Biochemist: The site offers an exposed strand edge with backbone groups to satisfy, beside greasy side chains ringed by charges. How does a small protein cover both? The target is a SufBD core domain-containing protein of the SUF iron-sulfur cluster assembly system, from the Parcubacteria group.

Target sequence: MQKKIIVAEEGGGLKQTFIFADQIPQRGDFLVRLKGRKSSAELTFIYIGRKQDAMDLNVTLVHEAPETYGRVTVKAALFDEAKINFRGMIEIGPDARGADSYLLAKALLFSPKARVEIHPYLEIKTDEVKASHGSSVGRIDKRQLFYMQSRGLELEEAQNIILAGFFGEFTPKILLLLRRQEI

Starting binder, 72 residues: MKTYEIEFPDSDGTENIIYFNLPDDATDPDEIYEKVRDIIEELGDEEMLEAFEEAVGNDPDELLKLLKELEQ

Folding the sequences together gives this model.
Amino acid sequence: MQKKIIVAEEGGGLKQTFIFADQIPQRGDFLVRLKGRKSSAELTFIYIGRKQDAMDLNVTLVHEAPETYGRVTVKAALFDEAKINFRGMIEIGPDARGADSYLLAKALLFSPKARVEIHPYLEIKTDEVKASHGSSVGRIDKRQLFYMQSRGLELEEAQNIILAGFFGEFTPKILLLLRRQEI
Amino acid sequence: MKTYEIEFPDSDGTENIIYFNLPDDATDPDEIYEKVRDIIEELGDEEMLEAFEEAVGNDPDELLKLLKELEQ
Repeated sequence: MQKKIIVAEEGGGLKQTFIFADQIPQRGDFLVRLKGRKSSAELTFIYIGRKQDAMDLNVTLVHEAPETYGRVTVKAALFDEAKINFRGMIEIGPDARGADSYLLAKALLFSPKARVEIHPYLEIKTDEVKASHGSSVGRIDKRQLFYMQSRGLELEEAQNIILAGFFGEFTPKILLLLRRQEI
Repeated sequence: MKTYEIEFPDSDGTENIIYFNLPDDATDPDEIYEKVRDIIEELGDEEMLEAFEEAVGNDPDELLKLLKELEQ
């Protein structure tokens, strides 16, 4: 169990990346308070689930002051029978005019038995804000794997390249070639 | 198994926080270093890897200072 309260004060900016490694059940509760005017937080949560791993992740982003900026990104790669249950809450208080908030949850499934639950919530107590959730759940593209293996990559090697591209800034050259073939 | 946290900044001020497990008898700083390095390499994030290596340098004692054991 991991519990954190993260507070951004006036004019302060926070950038944090959380990585949940290893194959044990994990649970995390994160409360992010944008307490001061023009404060900001950009948080990334990274999970790689294998075997029968289970992750229960709760993130609440609270805008308490005007002109605050919040970004939360969750990236989960799931193998085998791994699963993630993600609850994302954006709360915009009555004094938080000009708040700009976005919470994105992305999952890439490498197995038909992998499971994802994404539960977005919004609670907005003033207008003149930008607030939304995004989610994307995709399975690994067997056609992409086929092309990579036809170029001499082993299955595991091709999967690792796709995994690195999903989490990092690395864009495999093979993905660029496949992009030209997509509609 | 015990759960650990390691925390280090990258060059743009982003704090990287990694949660991972070690066996109860794991105390070798070189083995802990390689475990964290392997995690970052699996992510394919070269900037994070450089930041980790910068934070630890060639000093195993600096690694141990960054390491925090978590209650389970």

Structural biologist: The binder pairs its second strand with target K15 to A21 and lays its first helix alongside. Every structure and binding change here is computed, with no laboratory measurement.

Biochemist: The first trial is I18S/L43I/M48S. Binder I18 on strand two, L43 on helix one and M48 on helix two all touch target I19, and L43 also meets F167. Tighter or looser?

Structural biologist: Much looser, by prediction. The binder docks elsewhere, with S18 hydrogen-bonding to target S132, I43 against Y102 and S48 making no lasting contact. Stripping hydrophobic cover from I19 probably undermines the original site.

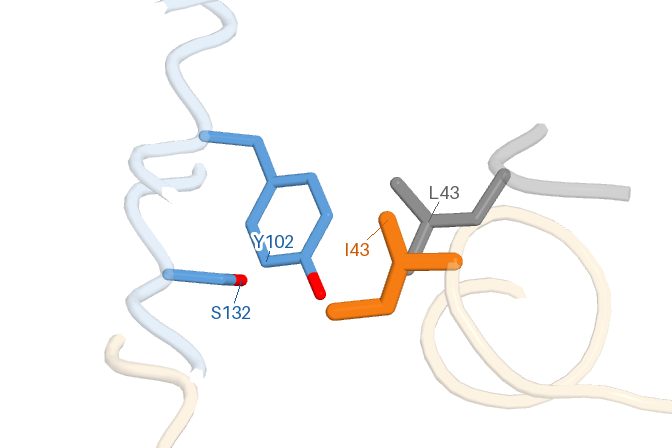
L43I near target Y102 and S132, with the old binder laid onto the new pose, old side chain gray, new orange and target residues blue. In every panel, a dashed line is a polar contact in that particular model; the text follows the consensus of the predictions, so the two can differ.

Biochemist: Back on the starting design, Y19N/N21L/L70T. Binder Y19 pairs with the target strand and covers Q2, F18 and F20. N21 meets D22 and I24, while loop residue L70 grazes Q2. How does this bind?

Structural biologist: Far more weakly, in the model, and again in another pose. N19 lies by target P120, S132 and H133, L21 meets I124, and T70 is free. Losing the aromatic ring is one plausible cause.

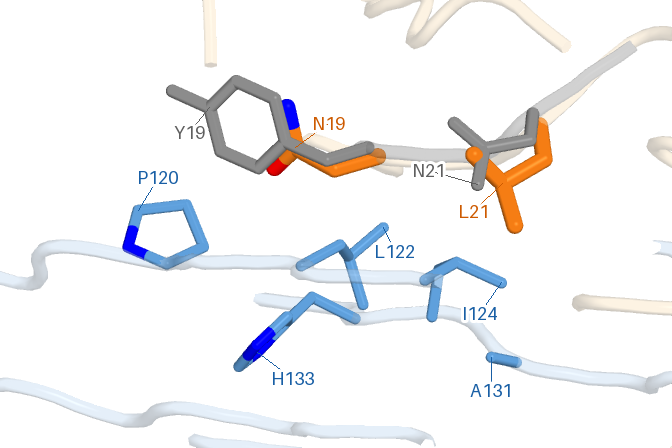
Y19N/N21L near target P120, I124 and H133, with the old binder laid onto the new pose.

Biochemist: Take T3A/L43V/D45S. Binder T3, on strand one, brushes target I24, L43 covers I19 and F167, and loop residue D45 has no stable partner. How would you characterise the outcome?

Structural biologist: Improved predicted binding, so this becomes the working design. V43 reaches target I46 and I48 as well as I19 and F167. A3 and Y19 settle against I24, and S45 against E169. Smaller side chains may allow a closer approach, and serine removes a negative charge near that glutamate, but their shares cannot be separated.

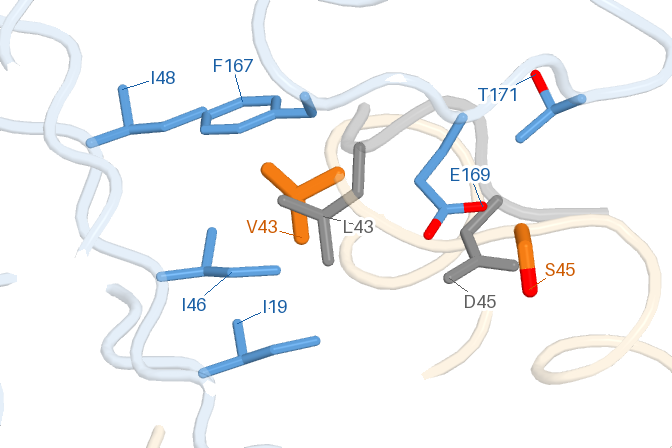
L43V/D45S with target I19, I46, I48, F167 and E169.

Biochemist: On that background, N21S/L70V. Binder N21 hydrogen-bonds to target D22 through both backbone and side chain and touches I24. L70 skims Q2. Do we lose affinity?

Structural biologist: No, we are predicted to gain it, and both substitutions join the working design. S21 keeps the backbone bond and I24 contact, and V70 still skims Q2. Binder Y19 loses target F18, but the tail engages: E71 bonds to Q2, and Q72 pairs with M1 and touches I24. That tail may explain the gain.

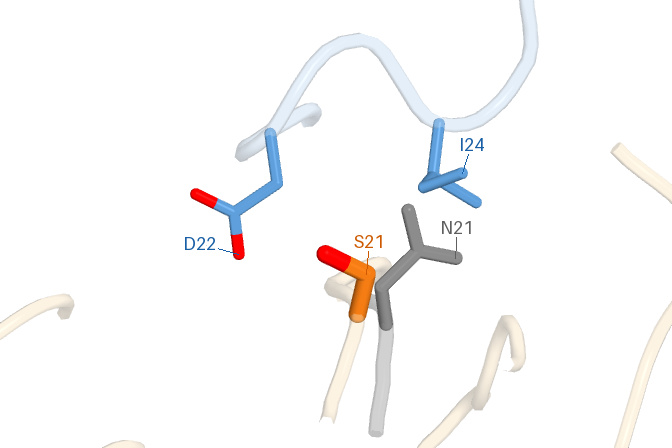
N21S with target D22 and I24.

Biochemist: Now I18M/K35N/E42F. Binder I18 rests on target I19. On helix one, K35 forms a salt bridge with D22, and E42 forms one with R50 while touching I48. Would you expect the hold to loosen?

Structural biologist: Yes, it is predicted to loosen greatly, with no reliable pose. Neither asparagine nor phenylalanine can make a salt bridge, so the helix probably loses its charged anchors.

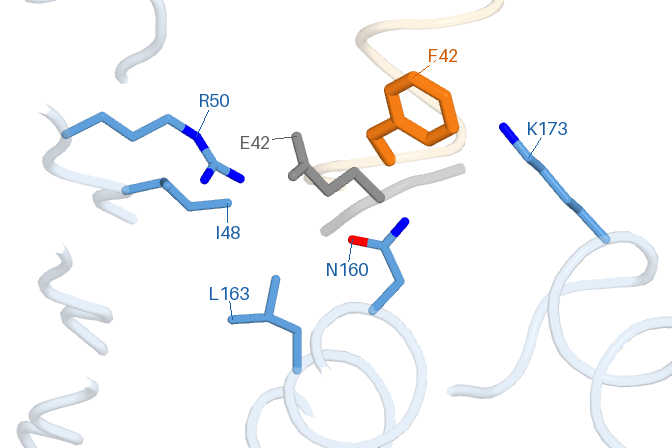
E42F laid onto the earlier pose, near target I48, R50 and L163.

Biochemist: D12R/E15S/E41A. Binder D12 sits unpartnered in a loop, E15 pairs its backbone with target K15 and T17, and helical E41 touches K173. The effect?

Structural biologist: Negative, strongly so in the prediction. S15 keeps the pairing, R12 grazes target K15 and E169, and A41 only brushes T171 and P172. Binder Y19 loses I24, and Q72 its bond to Q26. Shedding acidic groups near target lysines may be costly.

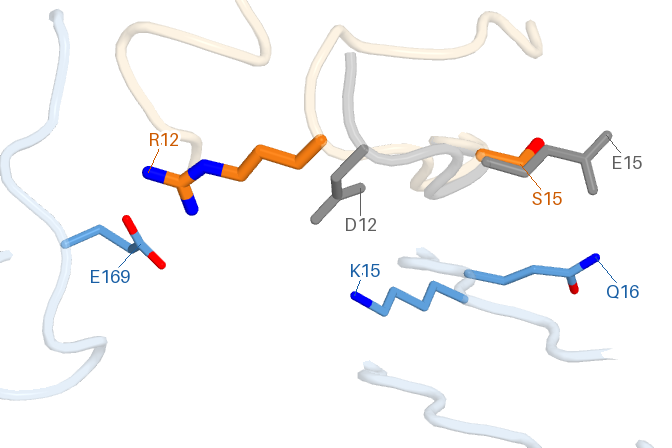
E15S/D12R with target K15, Q16 and E169.

Biochemist: E5Q/E47Y. Binder E5, on strand one, bridges to target K4, while E47, on helix two, sits near the like-charged E169. Is this a tighter or looser binder than the working design?

Structural biologist: The model makes it far looser. The pose shifts, Q5 only skims target Q2 and K4, and Y47 finds no partner. Binder I17, Y19 and S21 each lose contact at the site. Losing the salt bridge may outweigh any relief from repulsion.

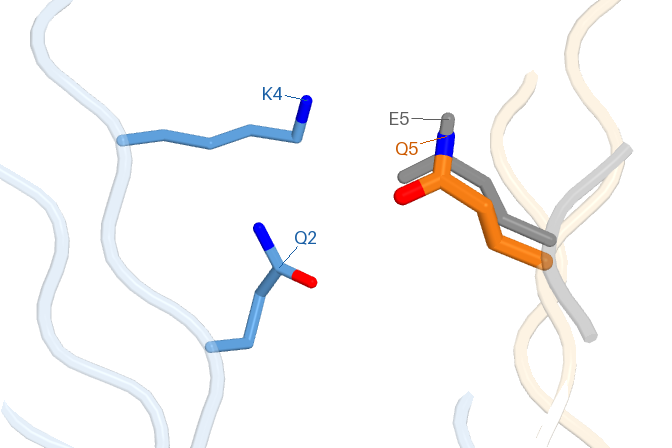
E5Q with target Q2 and K4.

Biochemist: Consider E5R/I39Q/E42Y. Binder E5 bridges to target K4, I39 on helix one rests on A21, and E42 meets I48 and R50. Describe the binding.

Structural biologist: Much weaker, as computed, with no dependable pose. Arginine would face a lysine, glutamine makes a greasy contact polar, and tyrosine cannot balance the charge of R50. Any could contribute.

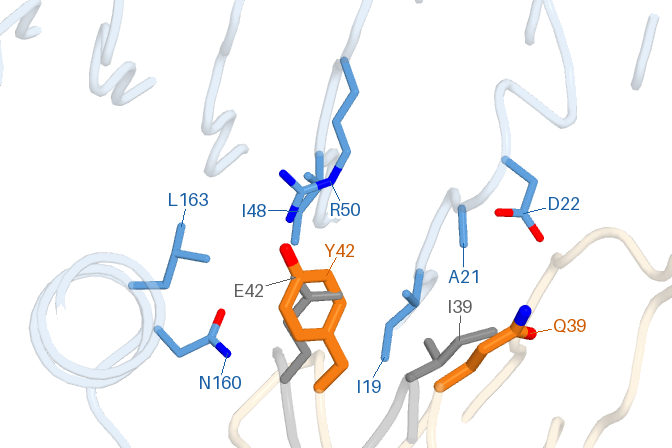
E42Y/I39Q laid onto the earlier pose, near target A21, I48 and R50.

Biochemist: Y19I/K35I. Binder Y19 now spans target Q2, F20, I24 and P25, and K35 pairs with D22. What is the outcome?

Structural biologist: Severely impaired predicted binding, and the binder cannot be placed with confidence. Isoleucine suits a strand but lacks tyrosine's broad face, and the salt bridge goes too, so either loss could matter.

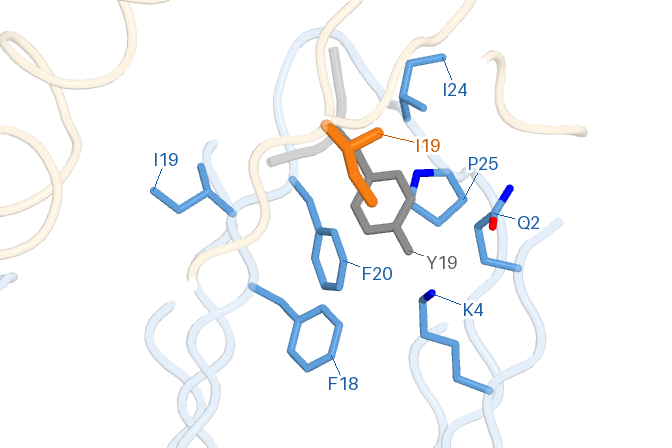
Y19I laid onto the earlier pose, near target Q2, F20, I24 and P25.

Biochemist: N16Q/S21Y/I39L. Binder N16, on strand two, grazes target T17, S21 meets D22 and I24, and I39 covers A21. Does affinity drop?

Structural biologist: Yes, predicted affinity falls sharply and the pose shifts. Y21 lies against target Q2, F20, Q23 and P25, Q16 meets K15, and L39 barely reaches A21. Binder M1 gains contacts, but A3 and T14 lose theirs. The added ring may push the strand out of place.

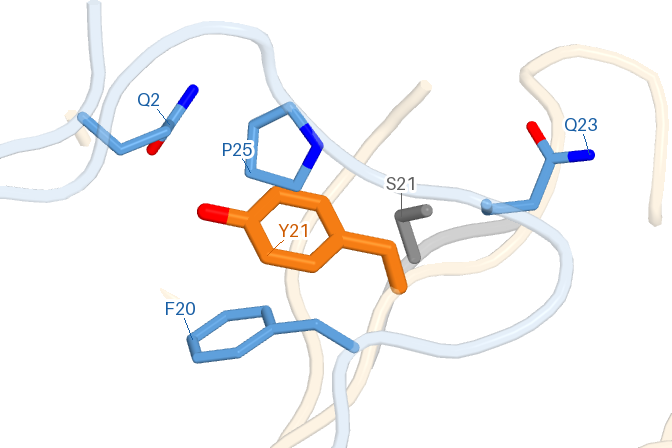
S21Y near target Q2, F20, Q23 and P25, with the old binder laid onto the new pose.

Biochemist: S21F/M48V. Binder S21 sits by target D22 and I24, and M48 covers T17 and I19. Would this loosen the hold?

Structural biologist: Yes, greatly, according to the model, which finds no convincing pose. Position 21 may lack room for a ring, as with tyrosine, and valine may be too short to replace methionine.

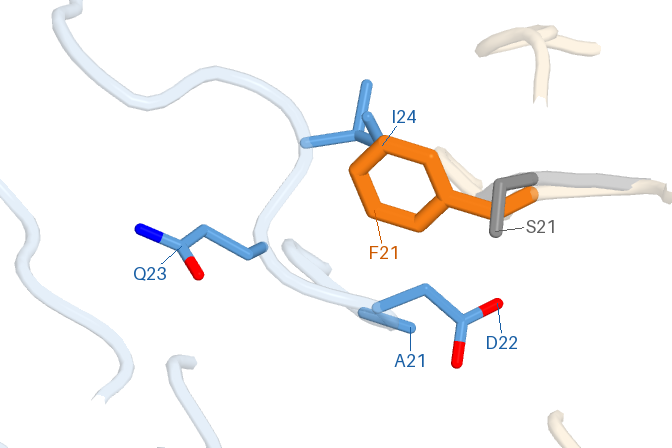
S21F laid onto the earlier pose, near target D22, Q23 and I24.

Biochemist: Y19L/I40Y. Binder Y19 lies across target Q2, F20, I24 and P25, and I40, on helix one, brushes T171. A verdict on the effect?

Structural biologist: Negative, by a large predicted margin, without a trustworthy pose. Leucine may not replace the flat ring, though a bulky Y40 could also disturb the helix's packing.

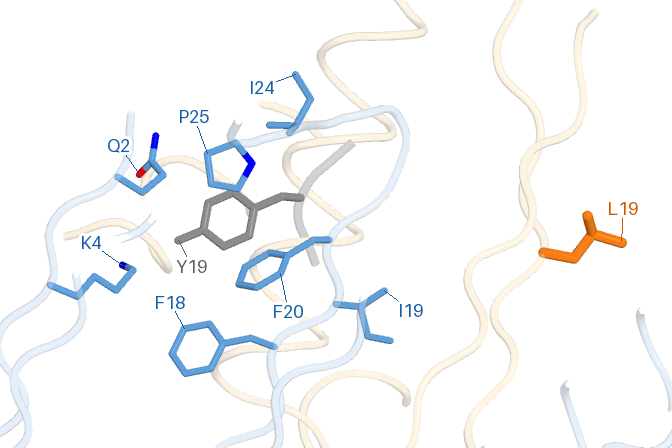
Y19L laid onto the earlier pose, near target Q2, F20, I24 and P25.

Biochemist: E15K/Y19A/E46D. Binder E15 pairs with target K15 and T17, Y19 covers the patch around F20, and E46, on helix two, grazes F170. Tighter or looser?

Structural biologist: Far looser, as modelled, and no pose is reliable. Alanine would leave that patch bare, while the new lysine would bring positive charge near target K15.

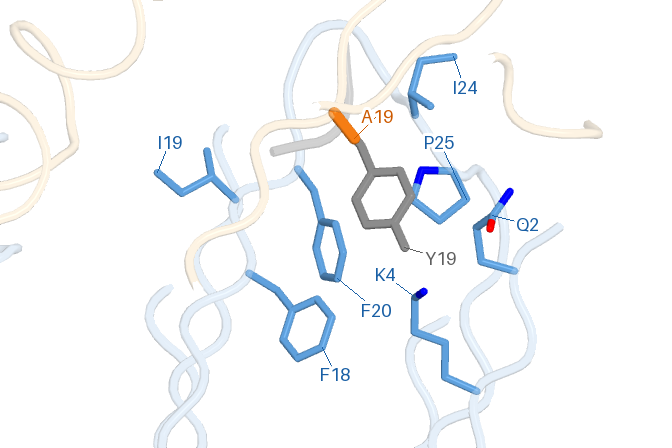
Y19A laid onto the earlier pose, near target Q2, F20, I24 and P25.

Biochemist: E15D/I40A. Binder E15 makes backbone bonds to target K15 and T17, and I40 just reaches T171. How does it bind compared with the working design?

Structural biologist: More weakly, in the prediction. D15 keeps the pairing and A40 loses touch. Binder E71 gains a bond to target M1, but Y19 leaves I24, and E42 leaves I48 and R50. Aspartate is a poor strand former, and alanine may unsettle the helix.

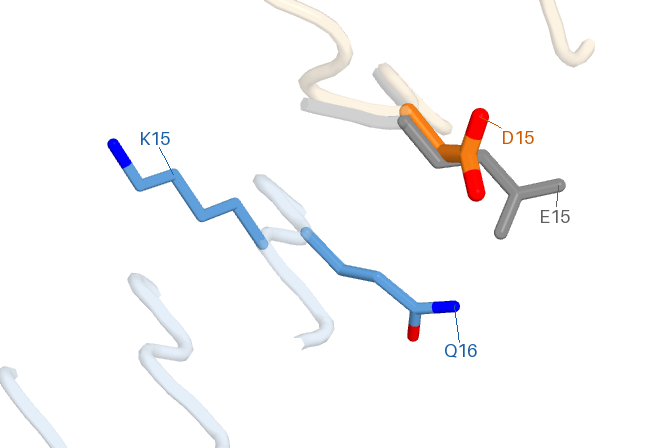
E15D with target K15 and Q16.

Biochemist: E15L/I17Y. Both binder residues pair with the target backbone, E15 at K15 and T17, I17 at T17 and I19. I17 also touches Q16 and F18. Characterise this one.

Structural biologist: Impaired binding is predicted. The pairing survives, L15 adds contact with target Q16, and Y17 with K4. In the binder's tail, E71 trades Q2 for M1 and Q72 loses Q26. These contacts do not clearly explain the decline.

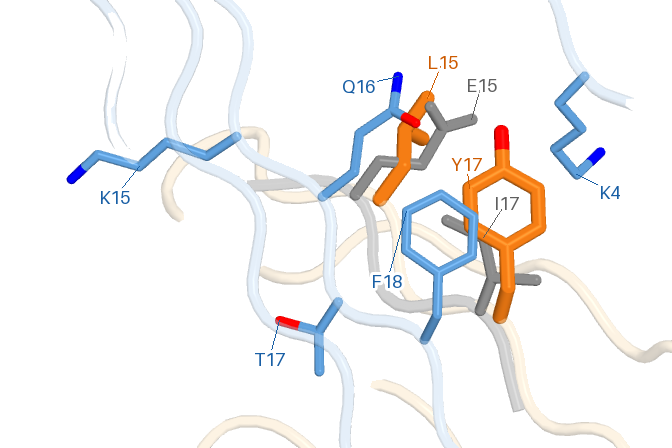
I17Y/E15L with target K4, K15, Q16, T17 and F18.

Biochemist: Y19V/F20L. Binder Y19 covers target Q2, F20, I24 and P25, while the binder's own F20 skims A21, D22 and I24. Do we lose affinity?

Structural biologist: Yes, predicted affinity falls steeply, and no credible pose emerges. Valine probably covers too little, and removing the neighbouring ring might also weaken the binder's fold.

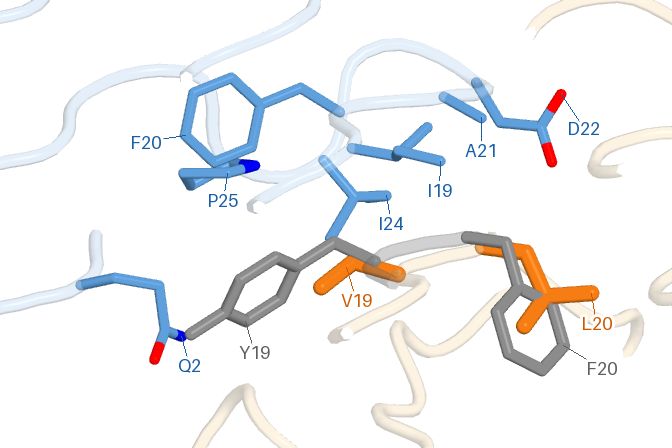
Y19V/F20L laid onto the earlier pose, near target Q2, F20, D22 and I24.

Biochemist: A3M/D12M. Binder A3 sits against target I24, and D12 has no regular partner. Should the hold loosen?

Structural biologist: Yes, it loosens in the model. M3 moves to target P25 and M12 grazes K15. Binder Y19 gains M1 but loses Q2, I24 and its backbone bond to A21. The longer side chain at position 3 may pry this end of the interface open.

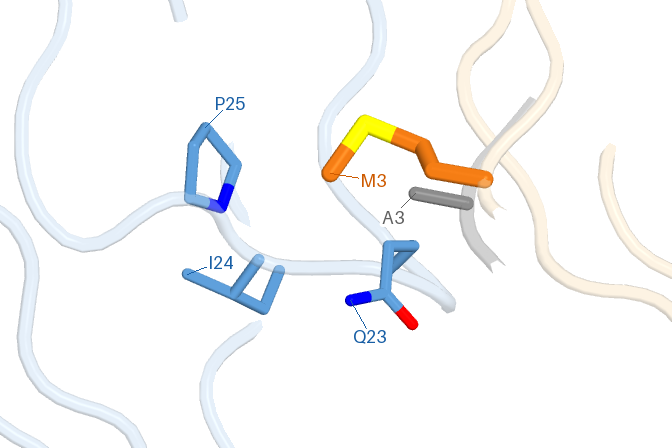
A3M with target Q23, I24 and P25.

Biochemist: A3M/F20Y. Binder A3 touches target I24, and binder F20 lightly meets A21, D22 and I24. The effect?

Structural biologist: Negative, as predicted. M3 meets target Q23 and P25, Y20 and I39 touch D22, and S21 bonds to Q23. Yet binder Y19 loses P25 and, again, I24 and the A21 bond. That recurrence points toward the shared methionine, without isolating it.

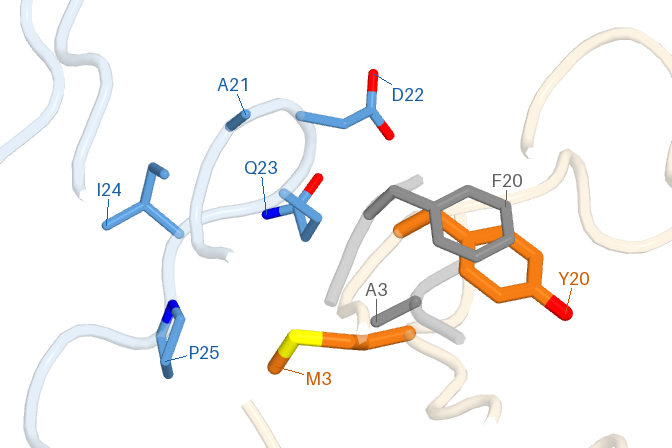
A3M/F20Y with target A21, D22, Q23, I24 and P25.

Biochemist: Which design comes out best overall?

Structural biologist: The one carrying T3A/N21S/L43V/D45S/L70V. It is predicted to bind far better than the start, with a confidently modelled interface.

Its sequence: MKAYEIEFPDSDGTENIIYFSLPDDATDPDEIYEKVRDIIEEVGSEEMLEAFEEAVGNDPDELLKLLKEVEQ

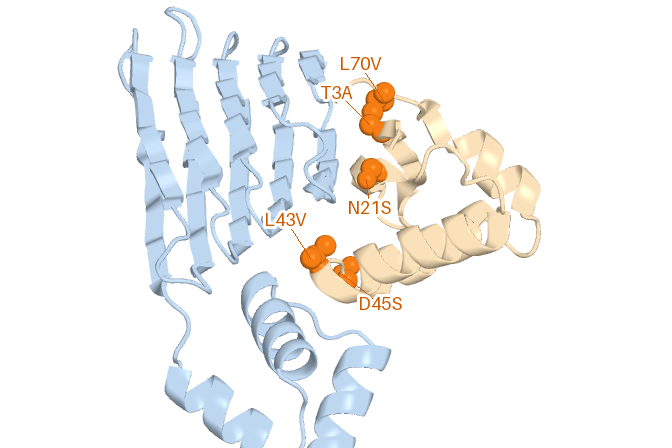
The final complex, target pale blue and binder pale orange, with side chains that differ from the start as orange spheres.

Biochemist: So what does this target want from a binder?

Structural biologist: Substitutions always came in groups, so single-position preferences are inferences. The predictions favor a strand that pairs through binder positions 15, 17 and 19, with tyrosine at 19 covering target Q2, F20, I24 and P25. They favor hydrophobic I18, V43 and M48 around target I19, with V43 also reaching I46, I48 and F167, and I39 on A21. At the rim, binder E5, K35 and E42 should complement target K4, D22 and R50.

Small residues suit binder positions 3 and 21 beside target I24, neutral serine suits position 45 beside E169, and the tail adds backbone bonds near the target's N-terminus. The predictions argue against bulk at 3 or 21, against replacing Y19 with a smaller, nonaromatic residue or swapping out E15, and against giving up the salt bridges for extra hydrophobic surface.